Changing a minibinder against a KaiB domain-containing protein from Pseudobdellovibrionaceae

Target sequence: MANAEKDLKVLGKLNRESSKLKAQTIVLELFVSGITPKSIRAIEVLKDICETYFANRYELKVVDIYREPQMAKQNEVFAVPTLIRRQPGPRKILIGDMTDTAPVFKALGIKREVFK

Starting binder: SPPPNALLVVKVTPGKKISQKELKRLLEFLAKKLLEEGKIKEVDVRKAKGRTVRVVIRSNGVSLKRLRKIIRRFLKKNVKDEVEIIFIDPFDDN

All structures and outcomes here are computed predictions, and none has been measured in an experiment.

1. Q: What happens with V83E and N94R in the binder? A: The mutant ranks worse, so the starting binder remains the working design. V83, in strand 4, made a backbone hydrogen bond with target F115, and the backbone of the terminal N94 bonded to target K111. The mutant cannot be placed reliably. Glutamate suits a strand less well than valine, and arginine may be repelled by the nearby target lysine, but either change could be responsible.

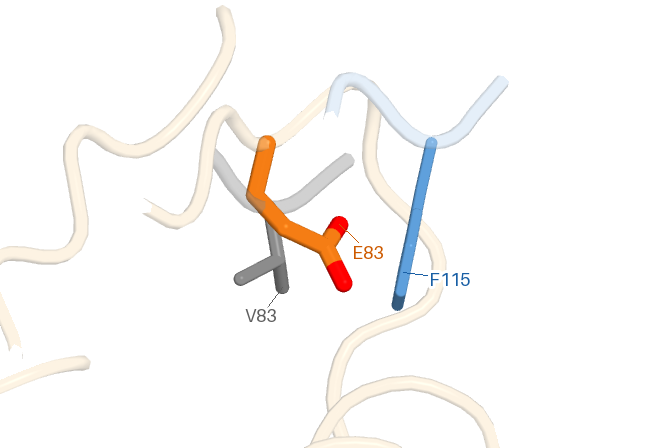
V83E beside target F115, with the old side chain gray, the new one orange and target residues blue. Only one of the repeated predictions is pictured each time, with dashes for its possible hydrogen bonds; the text follows the consensus of the predictions, so the two can differ.

2. Q: How do E28W, E42I and R68W fare? A: Together they rank worse and are dropped. E28, in helix 1, had no lasting target contact, E42, in strand 2, grazed target L21, and R68, in helix 2, lay against target K111 despite their like charges. Removing that repulsion might seem helpful, but the mutant's position is too uncertain to show what any new side chain does.

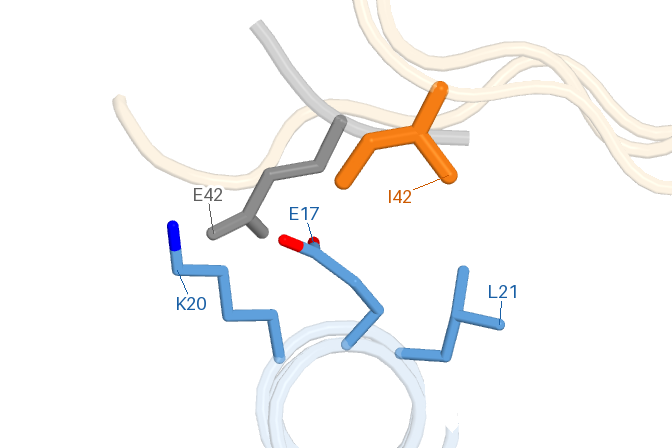
E42I with target E17, K20 and L21.

3. Q: What do L7E and F91Y do? A: This mutant ranks better and becomes the working design. In strand 1, L7 rested against target A23. Glutamate keeps that contact, hydrogen-bonds to the backbone of target Q24 and forms a salt bridge with target R57. In the tail, Y91 still lies against target P88, and hydrogen-bonds to target Q24 where phenylalanine only touched it. Binder R58 also gains contact with target L21 and K22. Both changes plausibly help by offering polar groups to a partly polar surface.

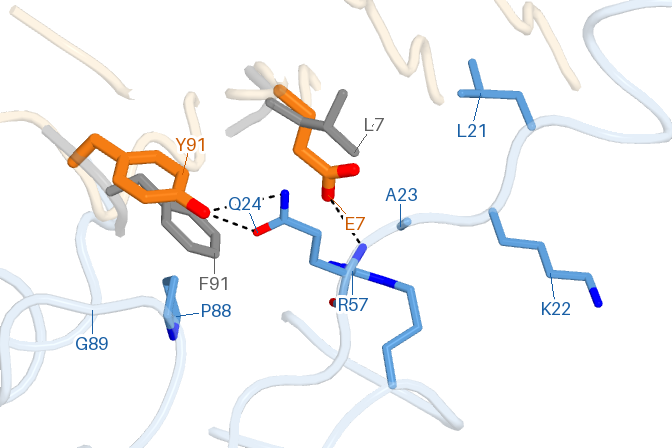
L7E and F91Y with target residues including A23, Q24, R57 and P88.

4. Q: What follows from L35G and I85N? A: The pair ranks far worse and is set aside. I85, in strand 4, paired its backbone with target E113 and laid its side chain against target F115, while L35, in helix 1, had no regular target partner. No dependable arrangement emerges for the mutant. Asparagine is a poor match for a phenyl ring, and glycine may loosen the helix, so the interface, the fold or both could suffer.

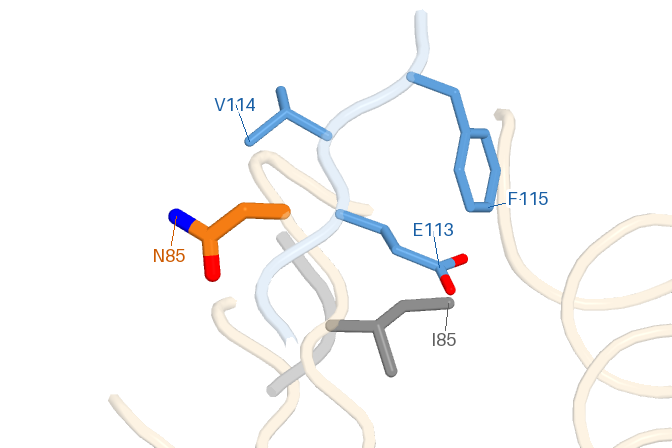
I85N, overlaid on the earlier design's pose, with target E113, V114 and F115.

5. Q: How does the binder respond to I88V and P90A? A: It ranks far worse, and neither change is kept. I88, in strand 4, nestled against target Y53 and F54. Just beyond the strand, P90 touched target P88 and made a backbone hydrogen bond to target R85. The mutant's placement is uncertain. Valine may be too short for the aromatic patch, and alanine may leave the tail too flexible.

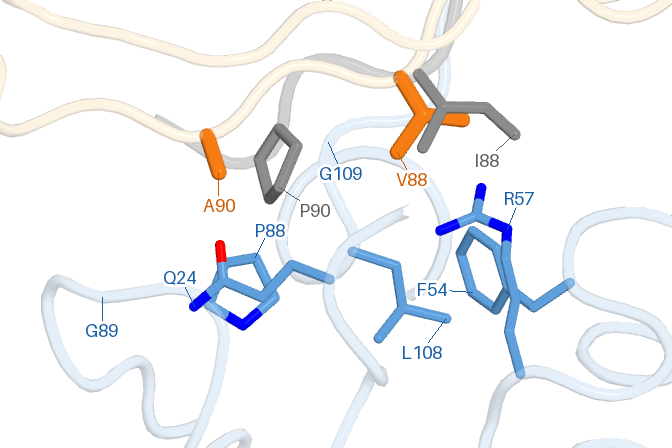
I88V and P90A with target residues including F54, P88 and G109.

6. Q: What comes of E42D, V56D and D81E? A: The result ranks far worse, leaving the working design unchanged. E42 and V56, in strands 2 and 3, both leaned on target L21, while loop residue D81 skimmed target F115 and K116. The prediction finds no trustworthy fit. Putting a charged aspartate against leucine in place of valine is a likely cost, though it is not tested alone.

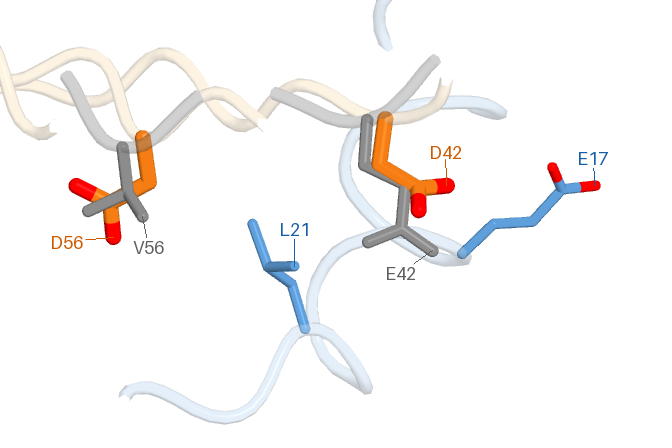
E42D and V56D with target E17 and L21.

7. Q: What is the effect of P2S and K11M? A: The mutant ranks far better and takes over as the working design. Position 2 stays clear of the target. K11, in strand 1, hydrogen-bonded to the backbone of target T52 and Y53, which methionine only brushes. Binder Y91 gains contact with target G89 and P90, but binder E7 loses its salt bridge to target R57, as does binder K32 to target D7. These contacts do not explain the gain. An uncharged side chain may simply be easier to accommodate here.

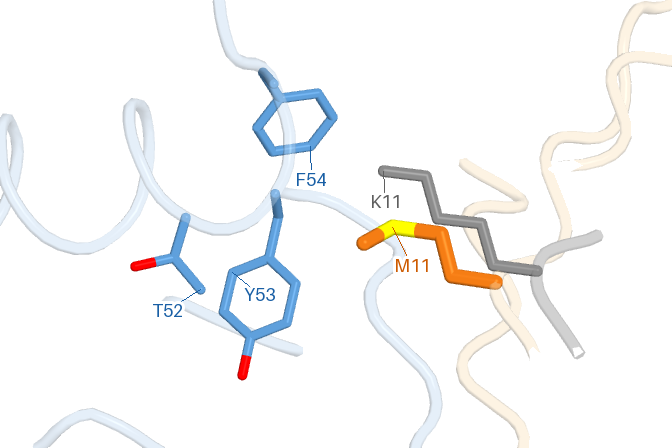
K11M with target T52, Y53 and F54.

8. Q: Where do E22K, E36K and D92S leave the design? A: It ranks better, and all three are carried forward. Positions 22 and 36, in helix 1, have no persistent target contact before or after. In the tail, D92 formed a salt bridge with target K111, whereas serine only grazes target K92 and K111. Binder D93 loses its bridge to target K92, and the backbone of binder N94 gains a hydrogen bond to target K106. The tail's salt bridges appear dispensable, but the source of the improvement is unclear.

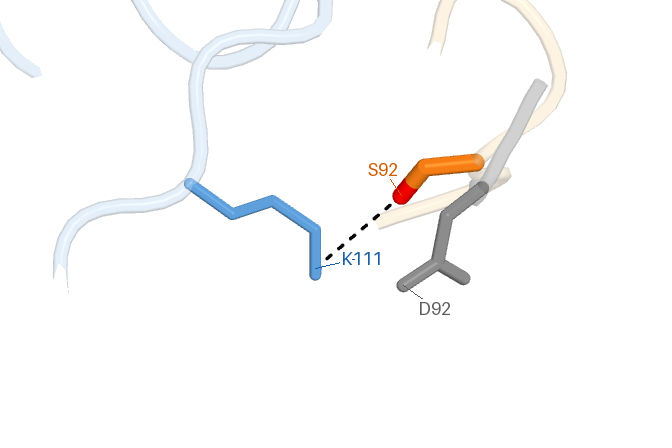
D92S beside target K111.

9. Q: What about I18V and A31M? A: The ranking is about the same, and the changes are not adopted. Position 18, in a loop, and position 31, in helix 1, stay off the interface with either side chain, which probably explains the tolerance. The bond from binder N94 to target K106 disappears at no evident cost.

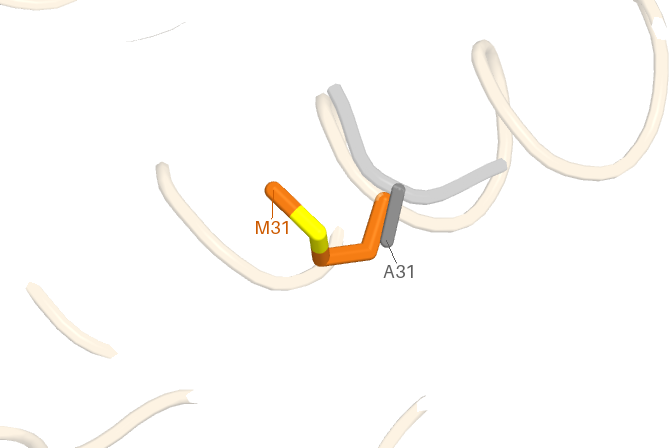
A31M, with no target residue near enough to draw.

10. Q: How do E82W and E84N turn out? A: They rank far worse and are discarded. E82, just before strand 4, lay against target V114 and K116. E84, within it, touched target R112 and V114 and formed a salt bridge with that arginine. The binder now sits differently, with W82 against target D100, and N84 touching target L94, G96 and P103 and bonding to the backbone of target D97. The glutamates may help hold the strand along its basic partner.

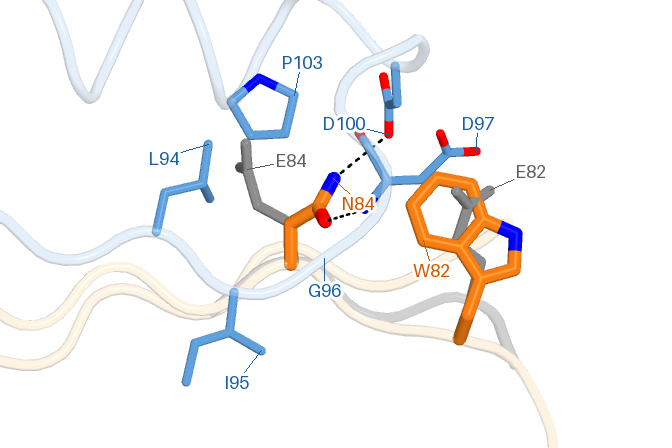
E84N and E82W, with the two binders superimposed, among target residues including L94, D97, D100 and P103.

11. Q: What happens with E7A and E28Y? A: This combination ranks far worse, so the working design stands. E7 touched target A23 and Q24 and hydrogen-bonded to the latter's backbone, while alanine hardly reaches that loop. Y28 settles against target L11 and L14, where glutamate only skimmed the first. Elsewhere, binder V56 leaves target A23, and binder Y91 moves from target G89 and P90 to Q24. The new helix contacts do not make up for the losses, possibly because E7 anchors this side of the binder.

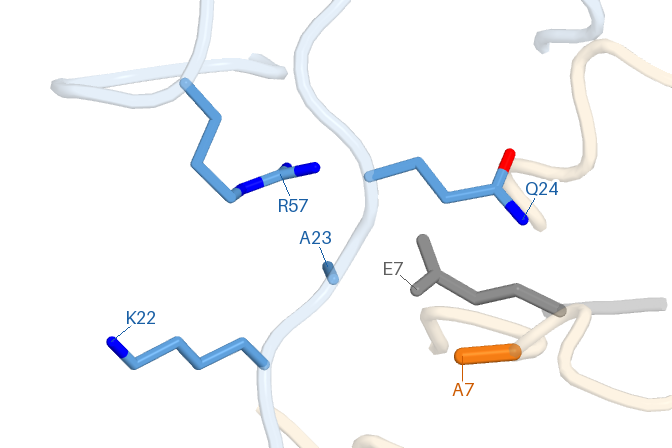
E7A with target K22, A23, Q24 and R57.

12. Q: What if K16P joins I18V and A31M? A: The mutant ranks roughly level with the working design, which is retained. Like the other two positions, loop residue 16 has no lasting target contact before or after. Binder D44 picks up target L21, and binder N94 again lets go of target K106. This loop seems able to take even a proline.

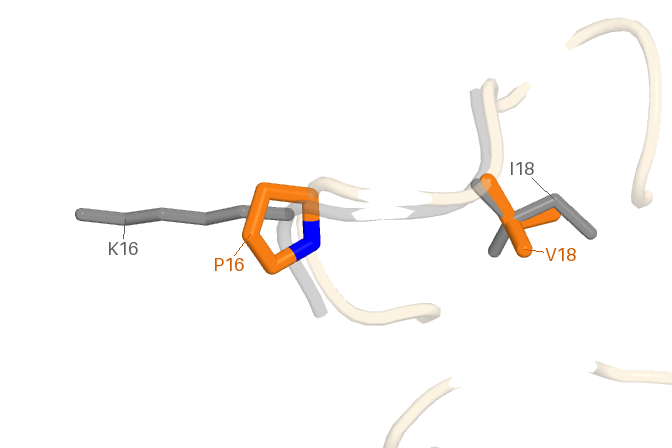
K16P and I18V, with no target residue close enough to show.

13. Q: How do R68I, R72F and D89E perform? A: The trio ranks far worse and goes no further. In helix 2, I68 gives up the contact arginine had with target K111. F72 rests against target E113 and F115 but cannot form arginine's salt bridge to E113. In strand 4, E89 keeps the backbone bond to target G109. Binder E82 also loses target V114, and binder Y91 loses target P90. Added hydrophobic contact may be a poor trade for the charge pair, although the changes cannot be separated.

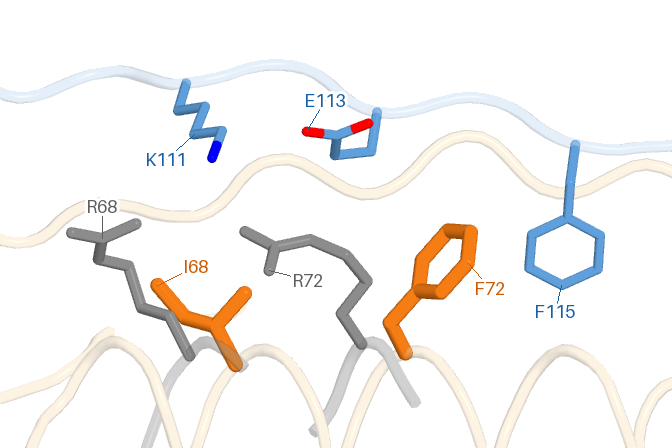
R72F and R68I with target K111, E113 and F115.

14. Q: What results from E42P and E82R? A: The design ranks far worse, and both are left behind. P42 loses the contact glutamate made with target L21. R82 still lies against target V114 and K116, but now puts a positive charge beside that lysine. Binder E7 loses target A23 and its hydrogen bond to target Q24, and binder V56 also leaves target A23. Proline may distort strand 2 and unsettle this neighbouring patch, with repulsion at position 82 another possible cost.

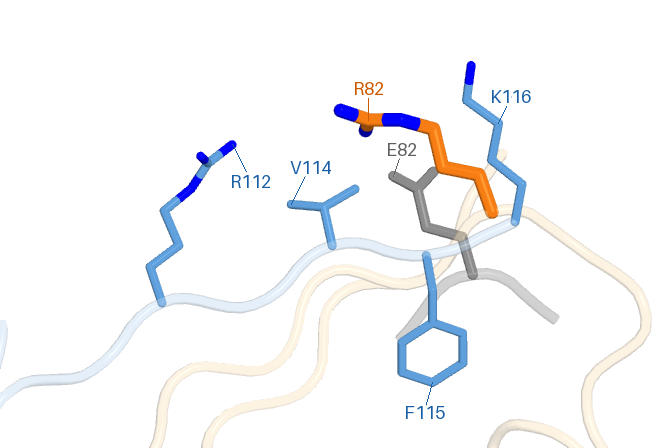
E82R with target R112, V114, F115 and K116.

15. Q: How does the pairing of V9Y and E84L compare? A: It ranks worse and is not carried forward. In strand 1, tyrosine makes fuller contact with target A23 and R57 than valine did. Leucine at 84 forfeits the salt bridge to target R112 and only skims target R112 to V114, while binder I86 also loses that arginine. As with E84N, losing the acid is a plausible cause, though another change again accompanies it.

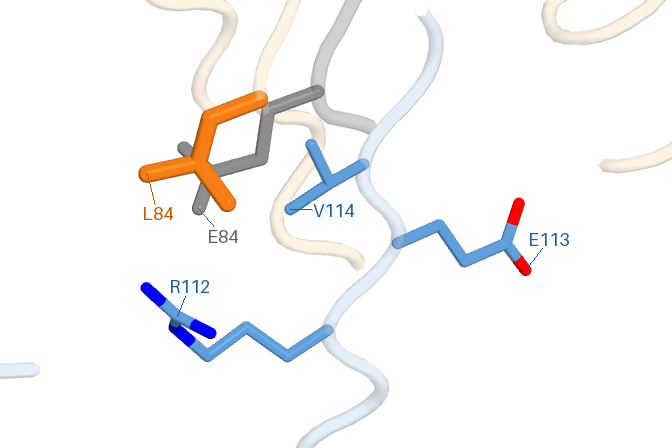
E84L with target R112, E113 and V114.

16. Q: What do V43R and D93E bring? A: The mutant ranks far worse, and the working design holds. V43, in strand 2, lightly touched target N15, S18 and L21, but arginine finds no stable partner. Position 93 grazes target K106 either way. Binder E7 loses some contact with target Q24, and binder Y91 leaves target P90. Such modest shifts hardly explain the size of the drop, though arginine might disturb the binder's own packing.

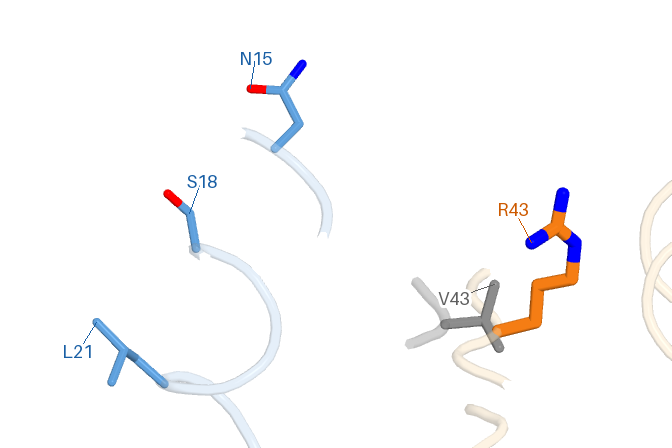
V43R with target N15, S18 and L21.

17. Q: What is the outcome of M11I, E84Y and D89P? A: These changes rank far worse and are dropped. M11 brushed target T52 and Y53, E84 paired with target R112, and D89 made a backbone hydrogen bond with target G109. The mutant has no reliable placement. Tyrosine removes the charge at 84, and proline lacks the backbone NH used in strand pairing, so either could undermine strand 4. The part played by I11 is unknown.

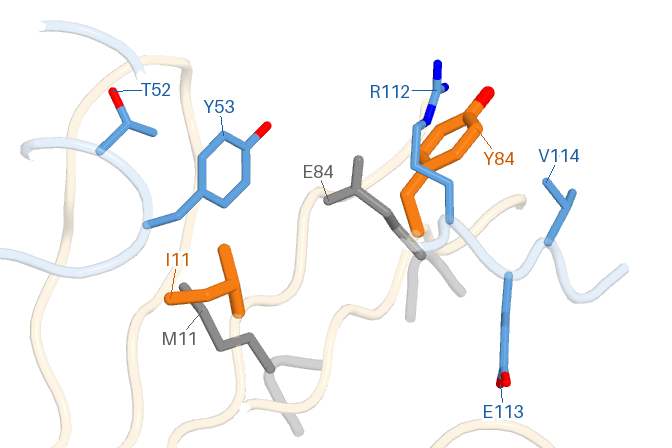
E84Y and M11I with target T52, Y53, R112, E113 and V114.

The best design overall is the working design from mutant 8, carrying P2S, L7E, K11M, E22K, E36K, F91Y and D92S. It ranks far better than the starting binder, and its interface is predicted with confidence.

Final binder: SSPPNAELVVMVTPGKKISQKKLKRLLEFLAKKLLKEGKIKEVDVRKAKGRTVRVVIRSNGVSLKRLRKIIRRFLKKNVKDEVEIIFIDPYSDN

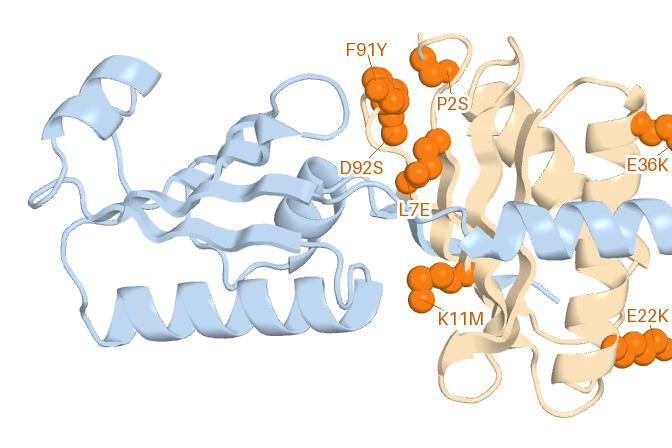
The whole final complex, with the target pale blue, the binder pale orange and side chains that differ from the start as orange spheres.

What does this target want from a binder? The predictions favor a strand running along target G109 to F115, held by backbone hydrogen bonds from binder V83, I85, F87 and D89. They favor hydrophobic side chains at binder 83 and 85 for target F115, at 86 and 88 for the patch at target Y53 and F54, and at 56 for target L21 and A23. Charges are best kept complementary, with binder E84 facing target R112, binder E82 near target K116 and binder R72 facing target E113.

Around the edges, the predictions favor glutamate at binder 7 to reach the backbone of target Q24, methionine over lysine at 11, and proline and tyrosine at 90 and 91 against the target's P88 to P90 loop. Binder positions 16, 18 and 31 appear tolerant, and the tail's salt bridges seem unnecessary.

The predictions argue against polar side chains at the hydrophobic contacts, proline in the strands, loss of the acids at 82 and 84, and trading the helix 2 arginines for hydrophobic residues. Every mutant combines several changes, so each preference for a single position remains an inference.